# Design review: an antibody Fv against an LSM domain-containing protein

Target, an LSM domain-containing protein: MKRSELEKYLGKVVTIKLFDNDVITGELHKTGEERFRNDQNLYIPQKCYFLINPQSCLFKSSHVKKLTEGR

Starting Fv, numbered sequentially along each chain: VH: DVQLVESGGGLVQPGGSLRLSCTVSGISVSYAAITWVRQAPGKGLEYIGYIRSRGNTNYADSVKGRFTISKDTSKNTVYLQMNSLRAEDTAVYYCARIHNSSNSLGLWGQGTLVTVSS VL: DIQMTQSPSTLSASVGDRVTITCQSSQNVYDNDFLSWYQQKPGKAPKLLIYWVSNLQSGVPSRFSGSGSGTEFTLTISSLQPDDFATYYCAGIYENPTWTFGQGTKLEIK

In silico complex, binder last:
């Protein structure tokens, strides 16, 4: 999935299918945003993505096979 | 903070069975992906298998059919059931949390020793 | 079968040296970048250094770097410190997701 397409969903609840068919659901965020400055695993210079509520692993936009908005 | 603690290691005879536990704290196993890795004495690291957040599993060919990974959300624990144990299964067994979508292992337990010997 | 071969198997070096450890894969890793590096000291669990070939794990010193793509990957330590003497492993993830660790490289004091 292109980064620009994925970033349209920042702050929204999404369901994501990853490259290995694992499915994760949560609110989409990107690493390095100021609000995560106290989390050394999320406040990093590399542009990665993750979900919260619940927290997911980090992923790249290229690792997303499918995205749907909602749970 | 998230922690992983392995337990259940010990001495077992060839052909025997043993269940290892990976007790997780700081997150629910319902949302965690956990990998088992072993290391025979003086040897390198060997992938065993993983369980994903939705319960999907994968196994190395060397253990497929003998080992089973499962989880119990009520105990916040991941299990490695080892059957038909052989001397070559003697190792320290680690559980590790998958850090990112490429299955990098960002957090490891301390390991538990399994010895398969007569 | 997929093979991941590290070289050298053992490396002797001095504090301040620049060292390079190589992993060669018999097949492309997934997306050409599903490659990670681990450090392990005796009696301890491994520690993640680098993921996605070149991404430094939080808390890892900047003297560690990774490069490569596809089948050939390197870990570089620009100026060895006493804390860096350890065994290093690479790990590759492939299609149908299979995993392979390299056999390890022991970095010793010269």
């Amino acid at each position: 999935m292109k980064r620009s397409e994925l970033e349209k969903y920042l702050g929204k609840v999404v369901t994501i299918k990853l490259f290995d068919n694992d499915v994760i659901t949560g609110e989409l965020h990107k690493t390095g945003e100021e609000r995560f400055r106290n989390d050394q695993n999320l406040y990093i210079p590399q542009k990665c993505y993750f979900l919260i509520n619940p927290q997911s692993c980090l992923f790249k936009s290229s690792h997303v096979k499918k995205l749907t908005e909602g749970r | 903070d998230v922690q992983l603690v392995e337990s259940g290691g010990g001495l077992v005879q060839p052909g025997g069975s043993l269940r290892l536990s990976c007790t997780v704290s700081g997150i629910s196993v319902s949302y965690a992906a956990i990998t088992w890795v072993r290391q025979a004495p003086g040897k390198g690291l060997e992938y065993i298998g993983y369980i994903r957040s939705r319960g999907n599993t994968n196994y190395a060919d060397s253990v497929k059919g003998r080992f089973t990974i499962s989880k119990d959300t009520s105990k916040n624990t991941v299990y490695l059931q080892m059957n038909s144990l052989r001397a070559e299964d003697t190792a320290v067994y680690y559980c590790a949390r998958i850090h990112n979508s490429s299955n990098s292992l960002g957090l490891w337990g301390q390991g538990t020793l399994v010895t398969v010997s007569s | 079968d997929i093979q991941m071969t590290q070289s050298p198997s053992t490396l002797s070096a001095s504090v301040g040296d620049r060292v390079t450890i190589t992993c060669q894969s018999s097949q492309n890793v997934y997306d050409n970048d599903f490659l990670s590096w681990y450090q392990q000291k005796p009696g301890k669990a491994p520690k993640l250094l680098i993921y996605w070939v070149s991404n430094l794990q939080s808390g890892v010193p900047s003297r560690f770097s990774g490069s490569g793509s596809g089948t050939e990957f390197t870990l570089t330590i620009s100026s060895l410190q006493p804390d860096d003497f350890a065994t290093y492993y690479c790990a590759g993830i492939y299609e149908n997701p299979t995993w392979t660790f390299g056999q390890g490289t022991k970095l010793e004091i010269k």

Every structure here was predicted, and every effect on binding reflects a computed interface score rather than an experiment.

## Step 1: light tyrosine 30 to aspartate

This CDR-L1 substitution ranked far worse than the starting design, which remained the incumbent. Light Tyr30 had rested against target Phe19, and with aspartate the complex could not be modelled confidently. A small, charged side chain was probably a poor partner for that aromatic ring.

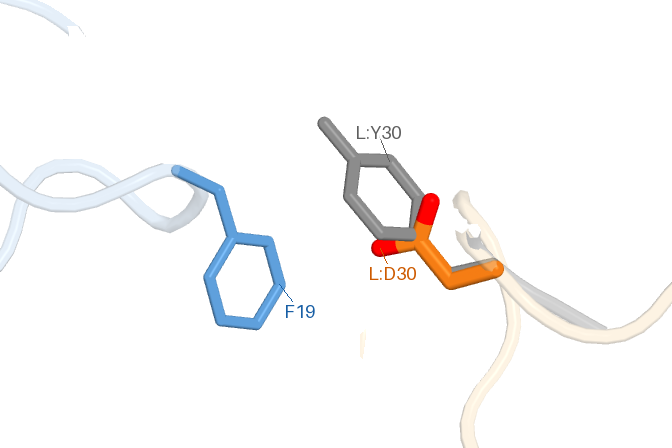
Light tyrosine 30 (gray) to aspartate (orange), overlaid on the earlier pose beside target Phe19 (blue). In every panel, a dashed line is a polar contact in that particular model; the discussion ignores those that don't recur across predictions.

## Step 2: light aspartate 31 to arginine, light serine 58 to threonine

The pair was far inferior by the score and was dropped. Light Asp31 in CDR-L1 had grazed target Ser62 and His63, while light Ser58 in CDR-L2 had lain against target Gln40. No reliable pose emerged, and neither substitution could be singled out.

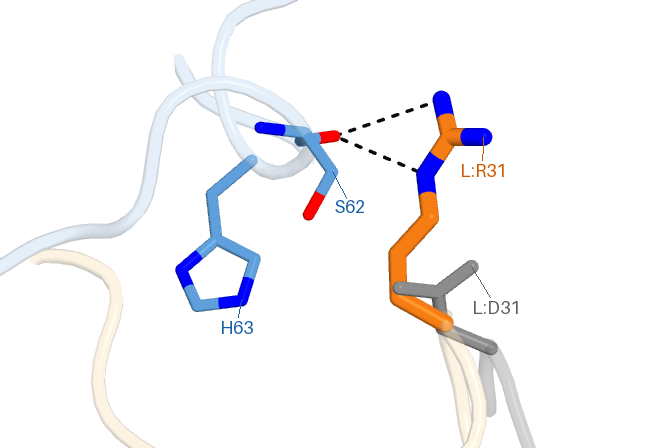
Light aspartate 31 to arginine, with target Ser62 and His63.

## Step 3: heavy serine 53 to lysine, light phenylalanine 34 to serine

Together these ranked far worse, leaving the incumbent in place. Heavy Ser53 in CDR-H2 had only skirted target Asp22, Val23 and Ile24, whereas light Phe34 in CDR-L1 had packed against target Phe19 and His63. Losing that aromatic packing was a plausible cause, but the paired change and an uncertain pose left this open.

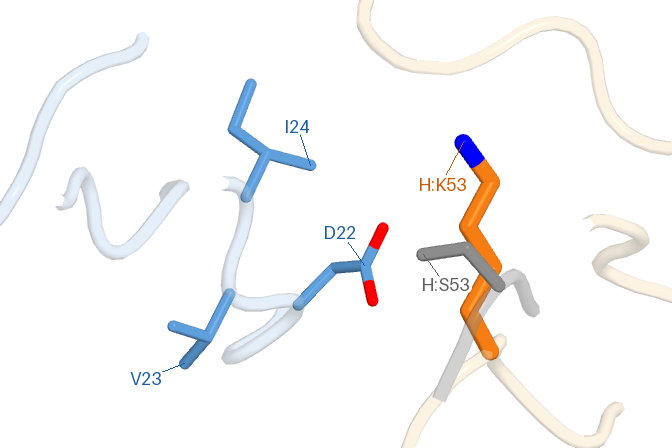
Heavy serine 53 to lysine, with target Asp22, Val23 and Ile24.

## Step 4: heavy tyrosine 31 to arginine, heavy arginine 52 to phenylalanine

This variant ranked worse and was set aside. Heavy Tyr31 in CDR-H1 had leaned on target Pro54, and heavy Arg52 in CDR-H2 had formed a salt bridge with target Asp20 while touching Asp22. Phenylalanine cannot supply that charge, though without a dependable pose either substitution might have been responsible.

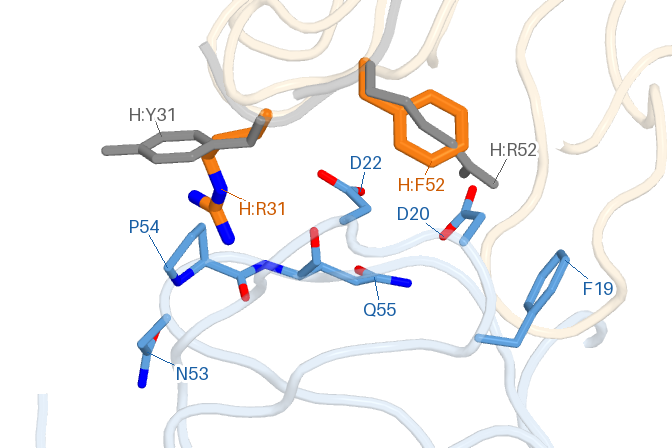
Heavy tyrosine 31 to arginine and arginine 52 to phenylalanine, overlaid on the earlier pose near target Asp20, Asp22 and Pro54.

## Step 5: heavy serine 102 to tyrosine

Tyrosine at this CDR-H3 position was superior by the score, and the variant became the incumbent. The serine had made no consistent contact, but the ring reached target Leu18, Cys57, Leu58 and Phe59, probably covering a hydrophobic patch.

The loop's backbone hydrogen bonding to target Leu58 shifted from heavy His99 and Ser101 to heavy Asn100. Heavy Arg54 and light Asn55 also gained hydrogen bonds, to target Asp22 and Gln46 respectively.

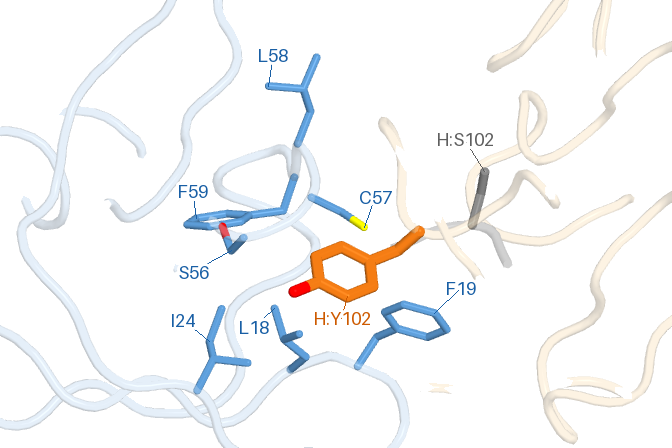
Heavy serine 102 to tyrosine, with the old binder overlaid on the new pose near target Leu18, Cys57, Leu58 and Phe59.

## Step 6: heavy arginine 52 to phenylalanine

Made alone, this substitution ranked far worse and was discarded. It removed the salt bridge to target Asp20, and the Fv could no longer be placed with confidence. The acidic surroundings apparently called for more than a nonpolar ring.

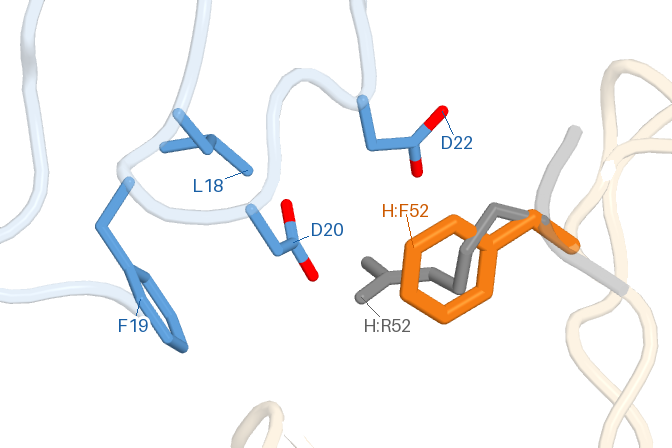
Heavy arginine 52 to phenylalanine, with target Asp20 and Asp22.

## Step 7: heavy serine 53 to arginine

Arginine here was far superior by the score and was carried forward. In the incumbent, heavy Ser53 had hydrogen-bonded to target Asp22 through both backbone and side chain. Arginine kept the backbone bond, formed a salt bridge with Asp22 and lay along both it and target Ile24, suggesting that charge and reach each helped.

Heavy Tyr102 also gained hydrogen bonds to the backbone of target Phe19 and Asp20, while heavy Arg54 lost its bond to Asp22.

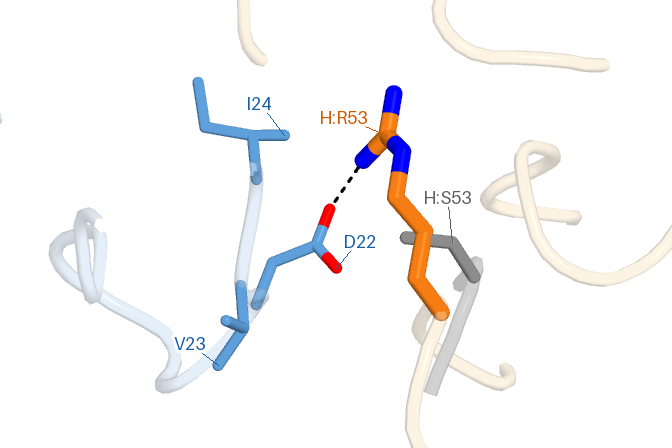
Heavy serine 53 to arginine, with target Asp22, Val23 and Ile24.

## Step 8: heavy tyrosine 31 to asparagine, heavy isoleucine 98 to aspartate

The pair ranked better, and both entered the incumbent. Heavy Asn31 only brushed target Pro54, where tyrosine had packed. In CDR-H3, heavy Ile98 had scarcely reached target Cys57, and its replacement put a negative charge near target Asp22. Although heavy Asn100 regained packing against target Leu58, these contacts did not readily explain the gain.

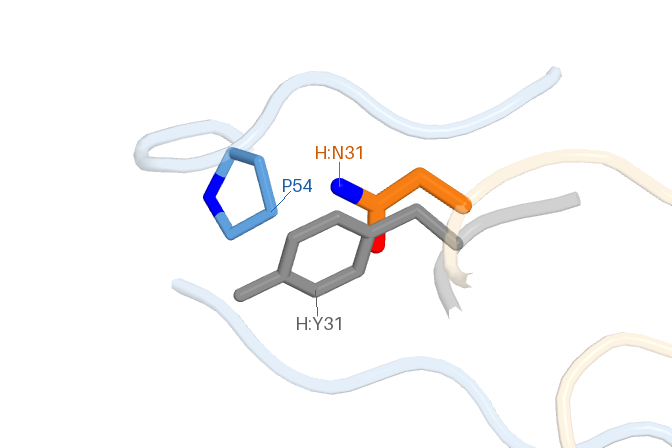
Heavy tyrosine 31 to asparagine, with target Pro54.

## Step 9: heavy alanine 33 to asparagine, heavy arginine 52 to tyrosine

By the score this combination was far inferior, and it was not kept. Heavy Asn33 in CDR-H1 hydrogen-bonded to target Asp22, which alanine had hardly touched. Heavy Tyr52, however, offered target Asp20 a hydrogen bond in place of a salt bridge, and heavy Arg53 lost its backbone bond and packing with Asp22. Neutral hydrogen bonds seemingly could not replace the charge pair, though the asparagine may have shared the blame.

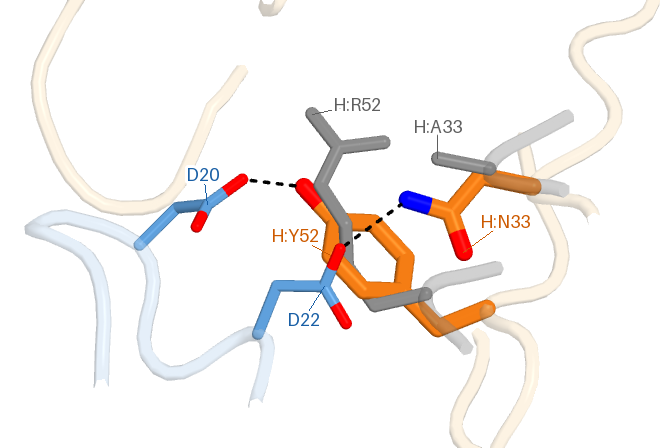
Heavy alanine 33 to asparagine and arginine 52 to tyrosine, with target Asp20 and Asp22.

## Step 10: heavy tyrosine 102 to tryptophan, light aspartate 33 to alanine

These substitutions ranked far worse, so the incumbent stood. Tryptophan still covered hydrophobic target residues but lacked the tyrosine's hydrogen bonds to target Phe19, Asp20 and Leu58. In CDR-L1, alanine erased the salt bridge from light Asp33 to target Lys60. Either polar loss could have mattered.

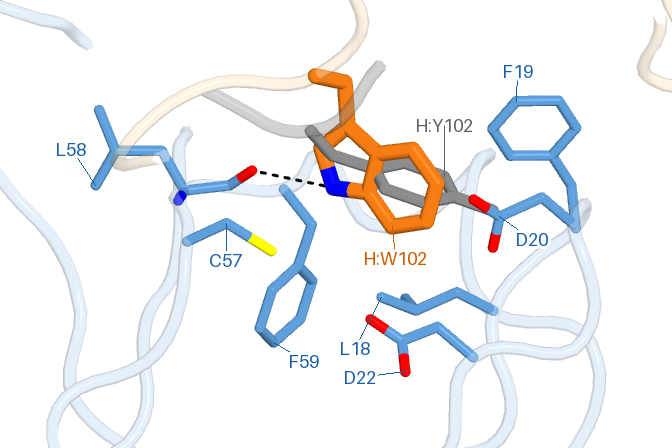
Heavy tyrosine 102 to tryptophan, with target Leu18, Phe19, Asp20, Cys57 and Phe59.

## Step 11: light tryptophan 99 to methionine

This CDR-L3 substitution ranked about level with the incumbent and was not adopted. Neither side chain engaged the target consistently, which fitted the indifferent result. Heavy Asn100 lost its packing against target Leu58 at no evident cost.

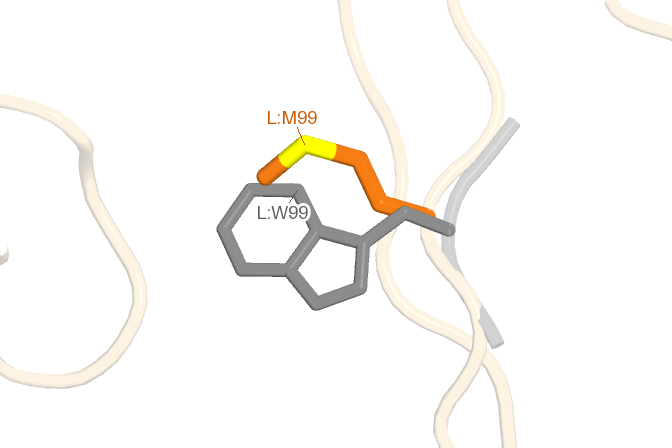
Light tryptophan 99 to methionine, with no target residue near enough to draw.

## Step 12: light aspartate 33 to tyrosine, light glutamate 95 to serine

The variant was inferior by the score and went no further. Light Tyr33 found no lasting contact to replace the salt bridge with target Lys60, and light Ser95 in CDR-L3 lost the glutamate's glancing contact with target Phe19. The salt bridge seemed the costlier loss, but it was not tested alone.

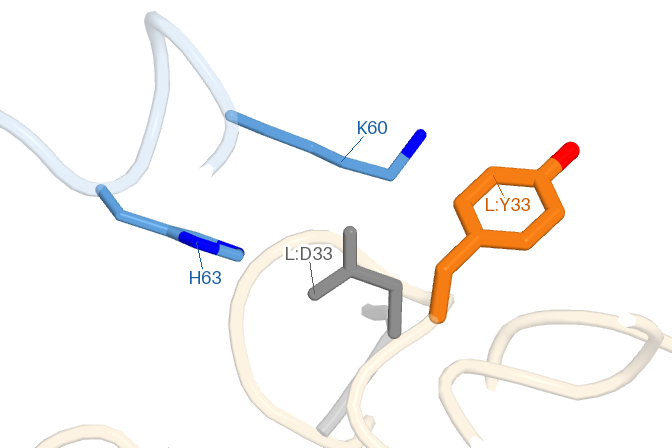
Light aspartate 33 to tyrosine, with target Lys60 and His63.

## Step 13: heavy arginine 53 to tyrosine

Tyrosine ranked worse, and arginine stayed. The backbone bond and packing with target Asp22 survived, but the salt bridge and the contact with target Ile24 did not. New contacts elsewhere, including a backbone bond from heavy Arg54 to Asp22, apparently failed to compensate.

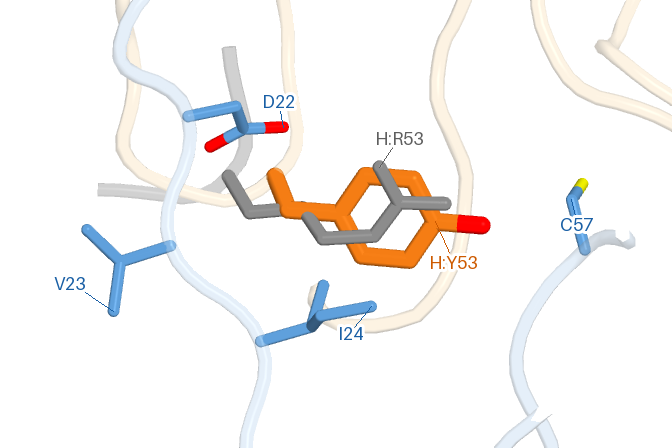
Heavy arginine 53 to tyrosine, with target Asp22, Val23 and Ile24.

## Step 14: heavy arginine 52 to valine

Valine proved far inferior by the score and was rejected. It still touched target Asp22 but made no contact with Asp20, and heavy Asn56 lost its hydrogen bond to the Asp20 backbone. Since large and small neutral residues had both fared badly, the missing positive charge was the likeliest common cause.

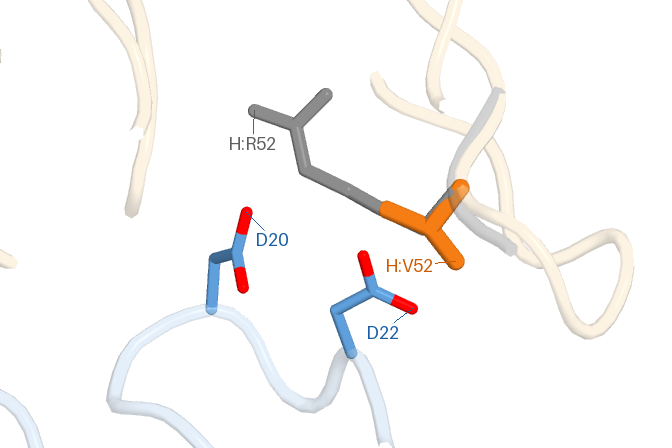
Heavy arginine 52 to valine, with target Asp20 and Asp22.

## Step 15: heavy asparagine 103 to arginine, light tryptophan 99 to methionine

This pair ranked better and became the incumbent. Heavy Asn103 in CDR-H3 had only skimmed target Phe19 and Asp20, whereas arginine formed a salt bridge with Asp20. Heavy Arg52 added one with target Asp22, and light Tyr30 gained contacts with target Ser62 and His63.

Light Met99 made no stable contact and had been neutral alone in step 11, so the arginine probably supplied the gain.

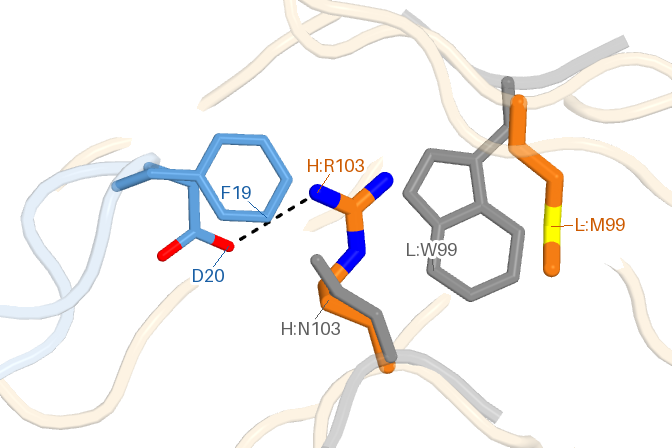
Heavy asparagine 103 to arginine and light tryptophan 99 to methionine, with target Phe19 and Asp20.

## Step 16: heavy arginine 53 to glutamate

The charge reversal ranked worse and was not retained. Glutamate gave up the arginine's bonds to target Asp22 and its packing against Ile24, and set one carboxylate near another. Lost attraction, perhaps compounded by repulsion, would account for the decline.

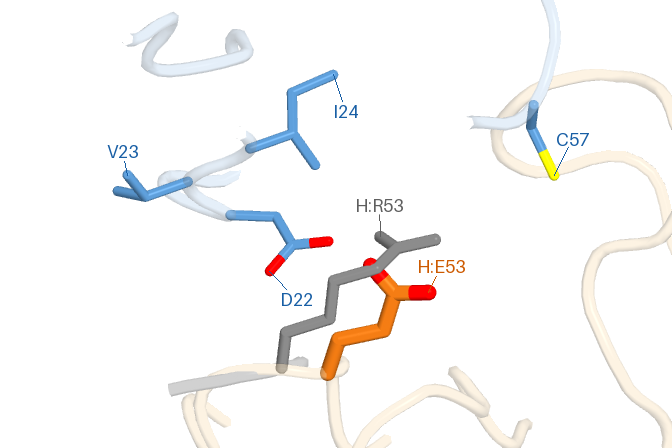
Heavy arginine 53 to glutamate, with target Asp22, Val23 and Ile24.

## The resulting design

The step 15 variant was the best overall, ranking far better than the start, with a confidently predicted interface. It carried heavy Asn31, Arg53, Asp98, Tyr102 and Arg103, plus light Met99.

Its sequence: VH: DVQLVESGGGLVQPGGSLRLSCTVSGISVSNAAITWVRQAPGKGLEYIGYIRRRGNTNYADSVKGRFTISKDTSKNTVYLQMNSLRAEDTAVYYCARDHNSYRSLGLWGQGTLVTVSS VL: DIQMTQSPSTLSASVGDRVTITCQSSQNVYDNDFLSWYQQKPGKAPKLLIYWVSNLQSGVPSRFSGSGSGTEFTLTISSLQPDDFATYYCAGIYENPTMTFGQGTKLEIK

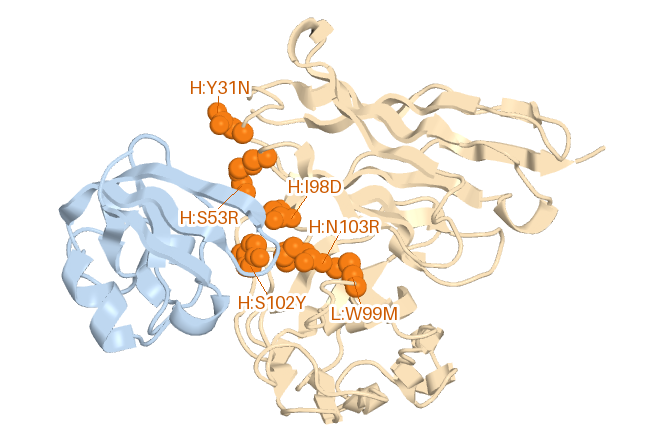
The whole complex, with the target pale blue, the Fv pale orange and the substituted side chains as orange spheres.

## What the predictions favored

The predictions favored arginines at heavy 52, 53 and 103, facing target Asp20 and Asp22. Heavy Asp98 was an unexplained exception to this charge matching, accepted only as half of a pair. At heavy 102 they favored tyrosine, which combined packing around target Leu18 and Phe19 with hydrogen bonding, while the CDR-H3 backbone paired with target Leu58.

On the light chain, the favored design kept aromatic Tyr30 and Phe34 against target Phe19 and His63, and acidic Asp33 opposite target Lys60, though only position 30 was varied alone. Light Trp52 packed broadly around target Phe59 but was never substituted.

For predicted binding, the changes to avoid were removing the positive charge at heavy 52 or 53 and trading light Tyr30 for a small acid. Paired substitutions argued more tentatively against shrinking light Phe34, neutralizing light Asp33 or replacing heavy Tyr102 with tryptophan.